User: The target is an Rrf2 family transcriptional regulator from Armatimonadota, possibly just one domain of it: MISSRGKYATRALLHLAQREGQAPVSIQEISERQVIPLKFLEQILLTLKQAGFVTSRKGPGGGYQLAKSATKISLGEVVRVFEGPLALVSCASVTRFGECGCPHPEVCGLREVWIEARHALAQVLDLTTFADIVQRQSHLEAGHHAIHDFSI

The starting binder is a nanobody: QVQLQESGGGLVQAGGSLRLSCAASGNTSGISIMGWYRQAPGKEREFVAGIANLGRANYADSVKGRFTISRDNAKNTVYLQMNSLKPEDTAVYYCAVAPEGVNIHSGDLPYWGQGTQVTVSS

Predicted structure:
Amino acid sequence: MISSRGKYATRALLHLAQREGQAPVSIQEISERQVIPLKFLEQILLTLKQAGFVTSRKGPGGGYQLAKSATKISLGEVVRVFEGPLALVSCASVTRFGECGCPHPEVCGLREVWIEARHALAQVLDLTTFADIVQRQSHLEAGHHAIHDFSI
Amino acid sequence: QVQLQESGGGLVQAGGSLRLSCAASGNTSGISIMGWYRQAPGKEREFVAGIANLGRANYADSVKGRFTISRDNAKNTVYLQMNSLKPEDTAVYYCAVAPEGVNIHSGDLPYWGQGTQVTVSS
């Protein structure tokens, strides 16, 4: 399961992606609009900045903005910064194979299934950009308004 | 360690169609996403389309509805069906692959093909 820290990080970046091309966004706005506790958001934004996803500007009119186009930021790379490798169990990790407690890891049928699951998850996350997510959210909002606007 | 061979480029009239192919060979076991970039004269390389081995696809906005990406995993081959071509689609088209965890959208990828020229005349 993705942690609260990981979920908050993806919500903060989505907010900034929606504001792309506008003035920098205050931490207070992100905290209030995305319902992220300020203590976590401060640390999350520092991590995002260190990873190269956001920049900050001090002083009046300052705040946070994306460091690069939302079209160039994948959901997968952000999730990996906060959650590490996407392996569902340790023995399904390419870099941590020797940590499995299974009797016969080289011929473990369960391990093969976990590897397939990781690949499926990674492909969805790694192909999806924050620009795609903004677009998808806009489409969902248009559909929601259409349903809500009907007199039924 | 991975070799990419594009084919299918050429000269076509506006409104026409072309189908590009790219076959991957060598150490292909780590390939997660296959895709296409293009570079017009005087411009930077730009993402066109990508496809994961389970079939999920993503397209640049400029080609949505006109281009279709597909993939044959058994042959390690990706295809780009380009319909309703415009002069603005004129570019060298590059095949690209990304291992798991590598952002196909970054443009800083470990393996590229030699490119195939697509020219769309008005």

How does it sit?

Expert: All structures and binding outcomes here are computed, not measured. Numbering runs sequentially along each chain, without an antibody scheme.

The nanobody covers a mostly helical patch. Ile33 in CDR1 rests against the target's Asp126 and Leu127. In CDR2, Asn53 and Leu54 hydrogen-bond to the target's Gln123, Arg56 lies across its Val124 and Leu127, and Asn58 bonds to its Asp132 and Leu127 backbone. CDR3 reaches the target's Arg118 through Glu100, Glu77 through Asn103, and Thr129 through His105. Each trial is compared with the reference, the best design so far.

User: Does Glu100→Asp with His105→Lys reduce the binder's affinity for the target?

Expert: Yes, predicted affinity decreases, and the variant cannot be placed reliably. In CDR3, Glu100 forms a salt bridge with the target's Arg118, and His105 bonds to its Leu127 backbone. Aspartate may fall short, or lysine may suit its site poorly; this trial cannot separate them.

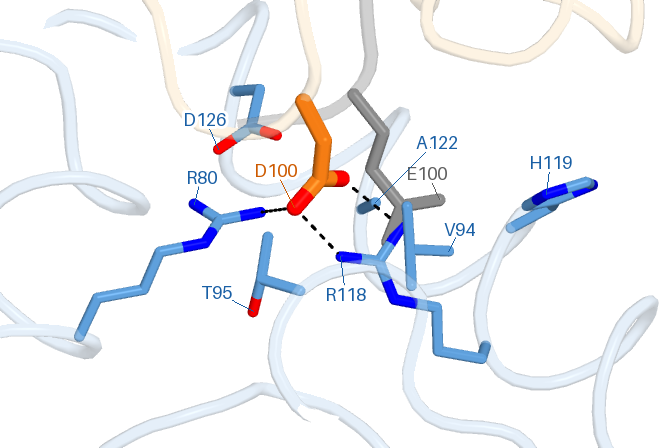
Glu100→Asp near the target's Arg80, Arg118 and His119, with the old side chain gray, the new one orange and target residues blue. Throughout, dashed lines are the polar contacts of just the one model drawn; a bond that most other predictions lack is treated as absent in the text.

User: Assess whether Ser32→Tyr with Ala52→Gly is likely to gain or lose affinity.

Expert: It is predicted to gain, and becomes the reference. Ser32 in CDR1 only grazes the target's Gln123, whereas tyrosine lies against Gln123 and Asp126 and hydrogen-bonds to Asp126 and the helix backbone. Glycine gives up most of Ala52's contact with Gln123, but may let CDR2 settle closer. Either substitution could be responsible.

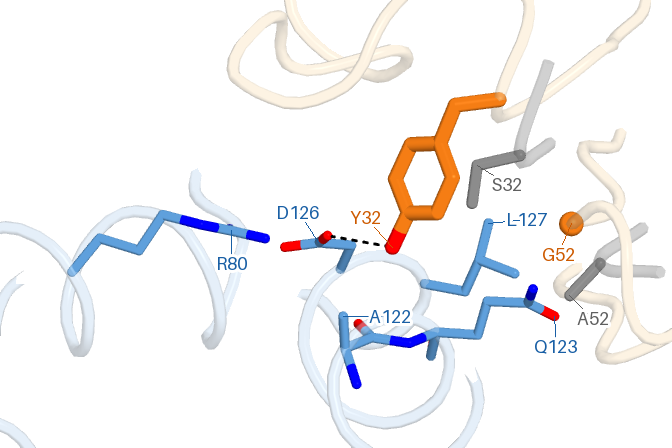
Ser32→Tyr and Ala52→Gly with the target's Ala122, Gln123, Asp126 and Leu127.

User: If Gly50→Asn were adopted, would it be worth keeping for binding?

Expert: No, predicted binding declines sharply, and no dependable complex emerges. Gly50 in CDR2 just brushes the target's Leu127. There may be no room for a polar side chain beside that leucine.

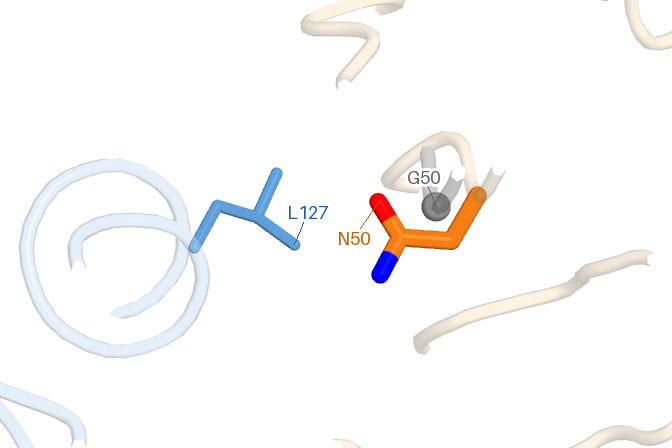
Gly50→Asn beside the target's Leu127.

User: Does Asn53→Ser reduce affinity?

Expert: No, predicted affinity seems steady, and the reference stays. Serine keeps this CDR2 position's hydrogen bond to the target's Gln123 and adds one through the backbone, while the binder's Arg56 loses its contact with Gln123. Either small polar residue appears to serve.

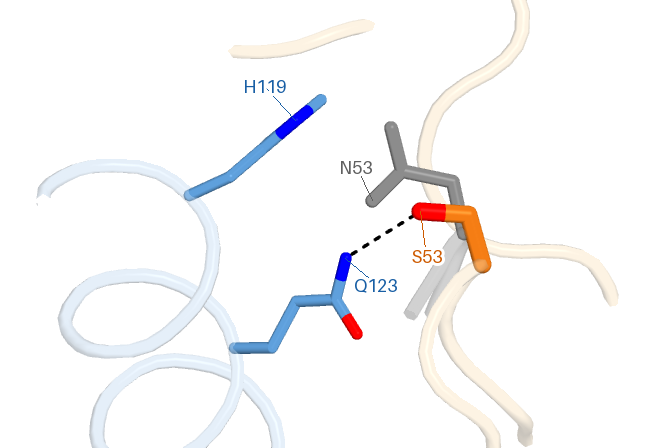
Asn53→Ser with the target's His119 and Gln123.

User: Is Ile33→Val with Asn58→His likely to gain or lose affinity?

Expert: It is predicted to lose heavily, with no trustworthy binding arrangement. Both original residues touch the target's Leu127, and Asn58 also bonds to its backbone and to Asp132. Valine offers less nonpolar surface and histidine may not reproduce the amide's bonds, but their shares are unknown.

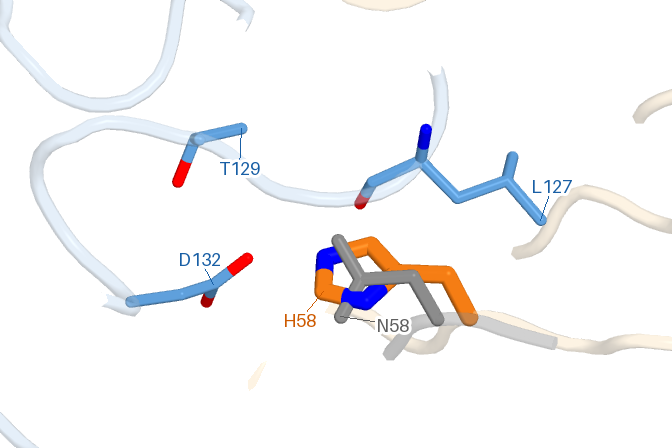
Asn58→His with the target's Leu127, Thr129 and Asp132.

User: Would His105→Phe be worth keeping?

Expert: Yes, predicted binding improves, making this the reference. By now His105 in CDR3 lies against the target's Lys72, Leu127 and Thr129 without a hydrogen bond. Phenylalanine keeps those neighbours and adds Ser74. A nonpolar ring probably fills this spot better and is cheaper to shield from water.

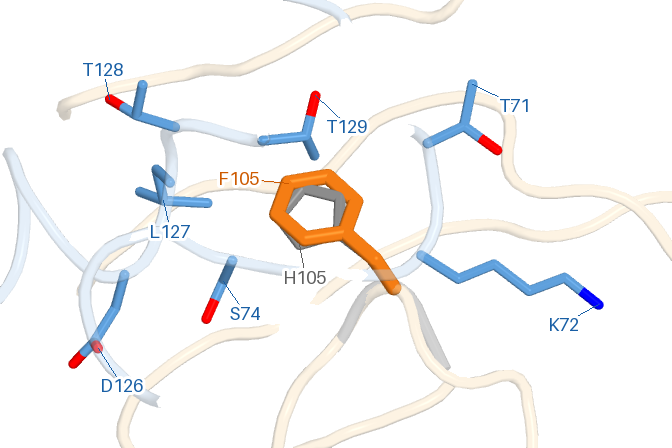
His105→Phe among the target's Lys72, Ser74, Leu127 and Thr129.

User: Does Leu54→Gln with Asn58→Asp reduce affinity?

Expert: Yes, predicted affinity falls steeply. Of these CDR2 substitutions, glutamine stays against the target's His119 and Gln123 but loses leucine's contact with Ala120. Aspartate loses the hydrogen bonds to the target's Leu127 backbone and Asp132, and puts a negative charge near that acid. Repulsion is plausible, though neither substitution is tested alone.

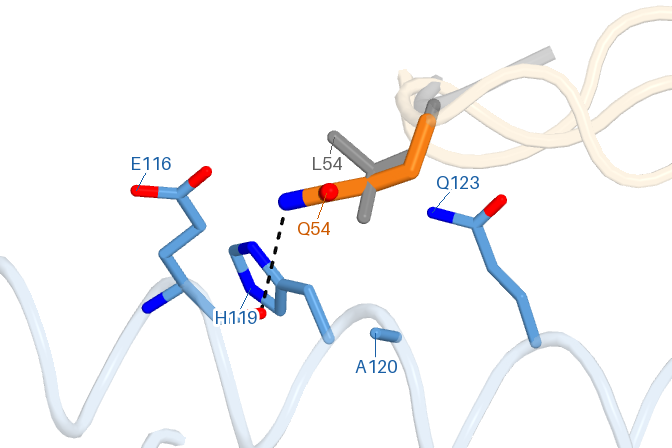
Leu54→Gln with the target's His119, Ala120 and Gln123.

User: Assess whether Tyr32→Phe with Asn53→Asp is likely to gain or lose affinity.

Expert: A gain is predicted, and both are carried forward. Phenylalanine gives up tyrosine's hydrogen bonds but stays against the target's Ala122, Gln123 and Asp126 and reaches His119. Asp53 keeps the bond to Gln123 and adds one to His119, a good partner for a carboxylate. The binder's Gly55 and Arg56 also gain backbone bonds to Gln123. The credit belongs to the pair.

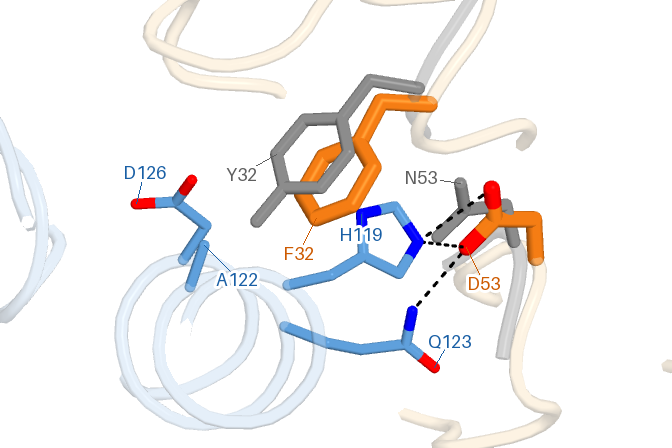
Tyr32→Phe and Asn53→Asp with the target's His119, Ala122, Gln123 and Asp126.

User: If Asp53→Asn and Arg56→Tyr were adopted, would they be worth keeping?

Expert: No, computed binding declines. Tyrosine keeps Arg56's contacts and replaces its like-charge approach to the target's Arg136 with a hydrogen bond. However, Asn53 loses the bond to the target's Gln123, Phe32 leaves Asp126, and Glu100 loses a salt bridge with Arg80. Those losses may outweigh the new bond.

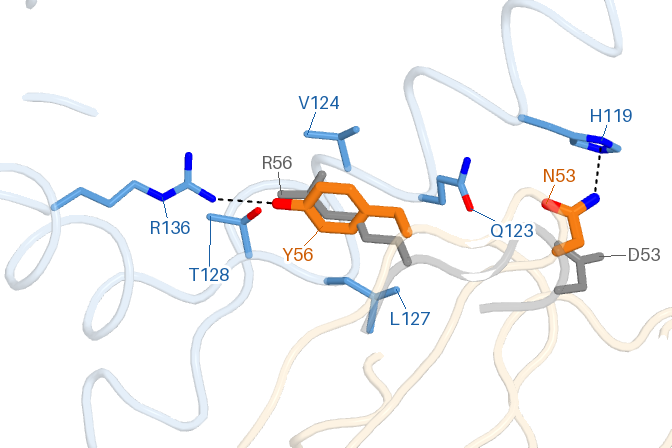
Arg56→Tyr and Asp53→Asn with the target's His119, Gln123, Val124 and Arg136.

User: Does Gly52→Tyr with Arg56→Met reduce affinity?

Expert: Yes, the predicted drop is large. Methionine preserves Arg56's contacts without the charge. Tyr52 presses against the target's Ala122, Gln123 and Leu127, where glycine makes little contact, while the binder's Phe32 loses Ala122, Gln123 and Asp126. The new ring seems to displace Phe32, although methionine may contribute.

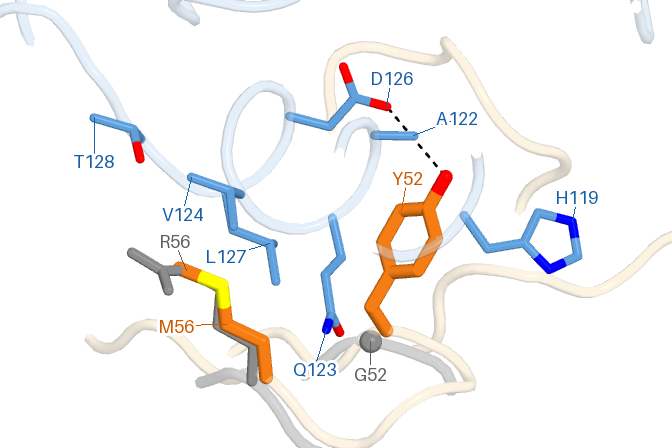
Arg56→Met and Gly52→Tyr with the target's Ala122, Gln123, Val124 and Leu127.

User: Is Leu54→Tyr likely to gain or lose affinity?

Expert: It is expected to lose. Tyrosine keeps the backbone bond to the target's Gln123 and the contact with His119, but trades leucine's side-chain contacts with Ala120 and Gln123 for Glu116. Glutamine here also loses Ala120, suggesting that leucine fits this nonpolar spot better.

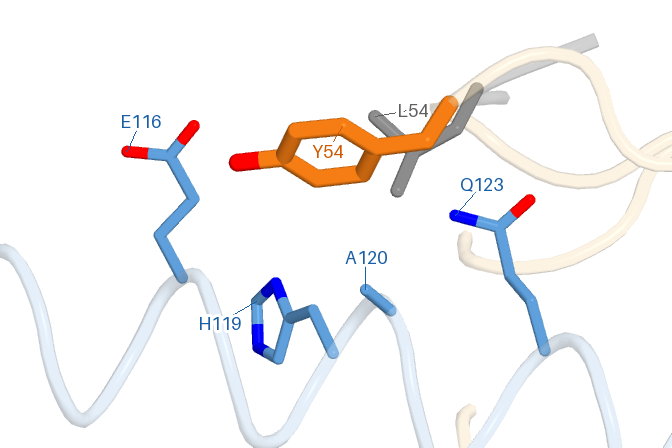
Leu54→Tyr with the target's Glu116, His119, Ala120 and Gln123.

User: Would Asn103→Lys be worth keeping?

Expert: No, modelled binding declines. Asn103 in CDR3 hydrogen-bonds to the target's Glu77 and Lys72 backbone. Lysine makes a salt bridge with Glu77, but loses the backbone bond and approaches the target's positive Lys68. The binder's Phe32 and Ile33 also lose Asp126. The salt bridge apparently does not repay those costs.

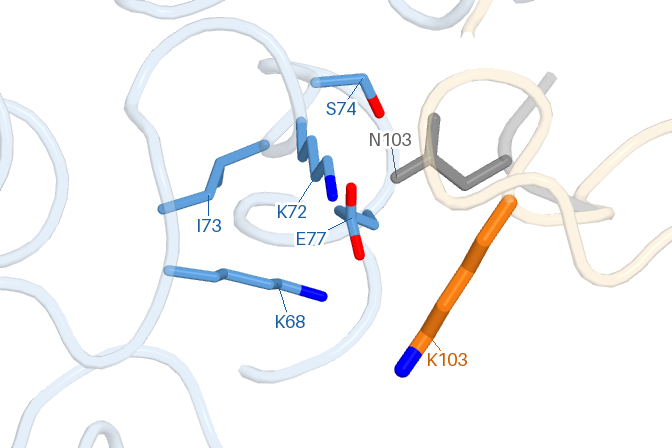
Asn103→Lys with the target's Lys68, Lys72 and Glu77.

User: Does Gly101→Ile reduce affinity?

Expert: Yes, predicted affinity decreases. Gly101 in CDR3 skims the target's Arg80 and Asp126. Isoleucine reaches the target's Val94 and Thr95, but Phe32 and Ile33 lose Asp126, and Leu54 loses His119. The added bulk may shift the binder off its main helix.

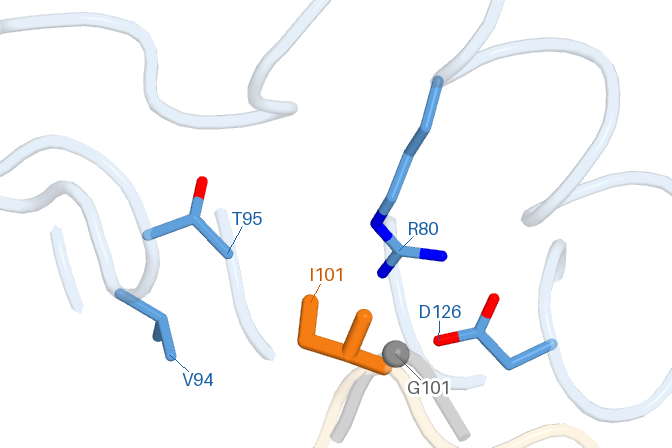
Gly101→Ile with the target's Arg80, Val94, Thr95 and Asp126.

User: Assess whether Gly52→Arg with Ile104→Gly is likely to gain or lose affinity.

Expert: A large loss is predicted, and the binder's placement becomes uncertain. Gly52 in CDR2 and Ile104 in CDR3 both make only light contact near the target's Leu127. Arginine may crowd the interface, and losing isoleucine may loosen CDR3, but the effects cannot be separated.

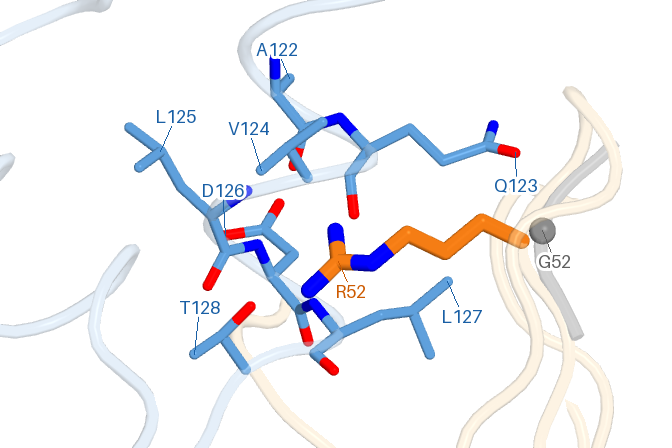
Gly52→Arg laid onto the reference's pose, with the target's Gln123, Asp126 and Leu127.

User: If Gly52→Gln were adopted, would it be worth keeping?

Expert: No, predicted binding declines greatly, again without a reliable complex. Gly52 faces the target's Gln123 and Leu127. With nothing else changed, this points to too little room for a long side chain there.

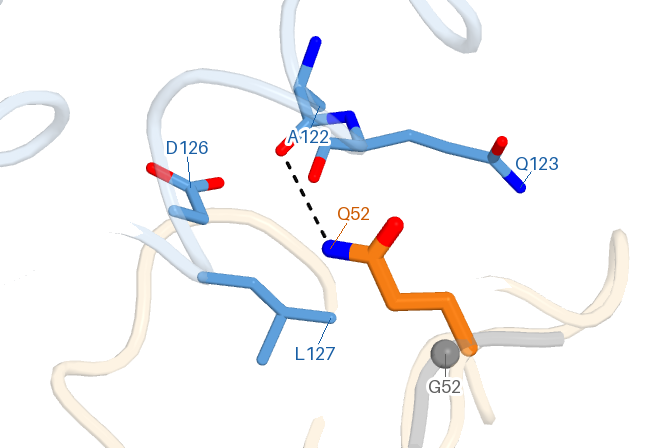
Gly52→Gln with the target's Ala122, Gln123, Asp126 and Leu127.

User: Does Gly50→Asp with Ser106→Pro reduce affinity?

Expert: Yes, predicted affinity falls a long way, and no convincing arrangement is found. Aspartate would put bulk and charge beside the target's Leu127, where asparagine also fares badly. Ser106 only brushes the target's Lys72, but proline could distort CDR3, so either may contribute.

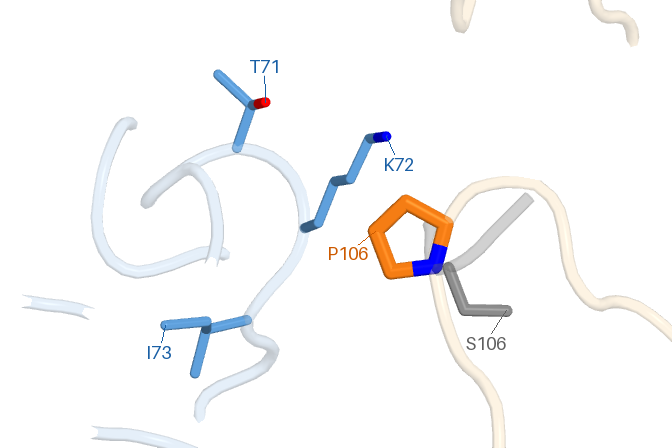
Ser106→Pro laid onto the reference's pose, with the target's Thr71, Lys72 and Ile73.

User: Is Gly52→Ala likely to gain or lose affinity?

Expert: It is predicted to lose. Alanine makes firmer contact than glycine with the target's Leu127, but Phe32 and Ile33 lose Asp126, and Leu54 loses Ala120. Even a methyl group seems to hold the neighbouring residues away, suggesting that glycine helps in its earlier pairing with Tyr32.

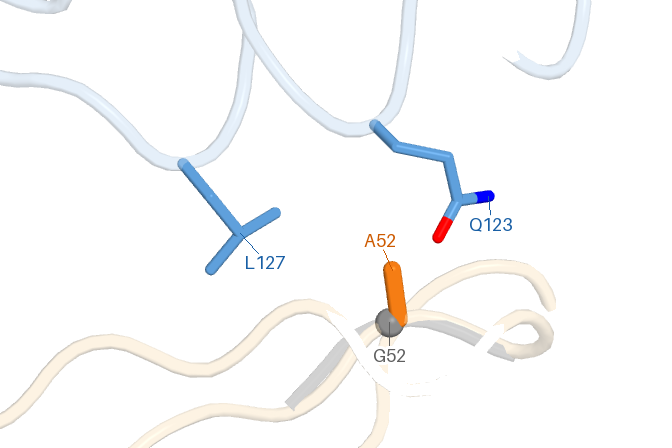
Gly52→Ala with the target's Gln123 and Leu127.

User: Which design is best overall?

Expert: The one carrying Ser32→Phe, Ala52→Gly, Asn53→Asp and His105→Phe. It is predicted to bind far better than the start, with a confidently modelled interface: QVQLQESGGGLVQAGGSLRLSCAASGNTSGIFIMGWYRQAPGKEREFVAGIGDLGRANYADSVKGRFTISRDNAKNTVYLQMNSLKPEDTAVYYCAVAPEGVNIFSGDLPYWGQGTQVTVSS

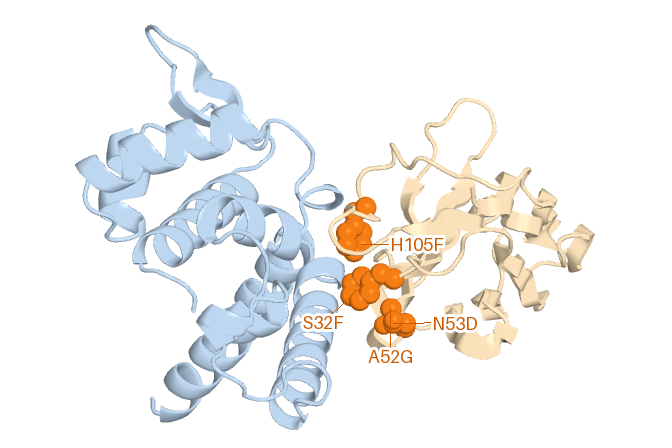
The whole final complex, with the target pale blue, the binder pale orange and side chains that differ from the start as orange spheres.

User: What does this target want from a binder?

Expert: The predictions favor a close fit along the target's stretch from His119 to Leu127, centred on Gln123. On the binder, they favor an aromatic ring at 32, leucine at 54 against the target's Ala120, and phenylalanine at 105 between its Lys72 and Thr129. Position 53 suits a small hydrogen-bonding residue, with aspartate in the best design, and Asn103 suits the target's Glu77 and Lys72 backbone.

Ile33, Arg56, Asn58 and Glu100 also carry the interface, the first two through nonpolar contact with the target's Leu127, Asn58 through hydrogen bonds and Glu100 through salt bridges to Arg80 and Arg118. They are only changed in pairs, so their individual needs are less certain.

The predictions favor keeping glycine at 50, 52 and 101, and avoiding tyrosine at 54, lysine at 103 and probably a negative charge at 58. A new contact tends not to pay when it pulls the binder's CDR1 away from the target's Asp126.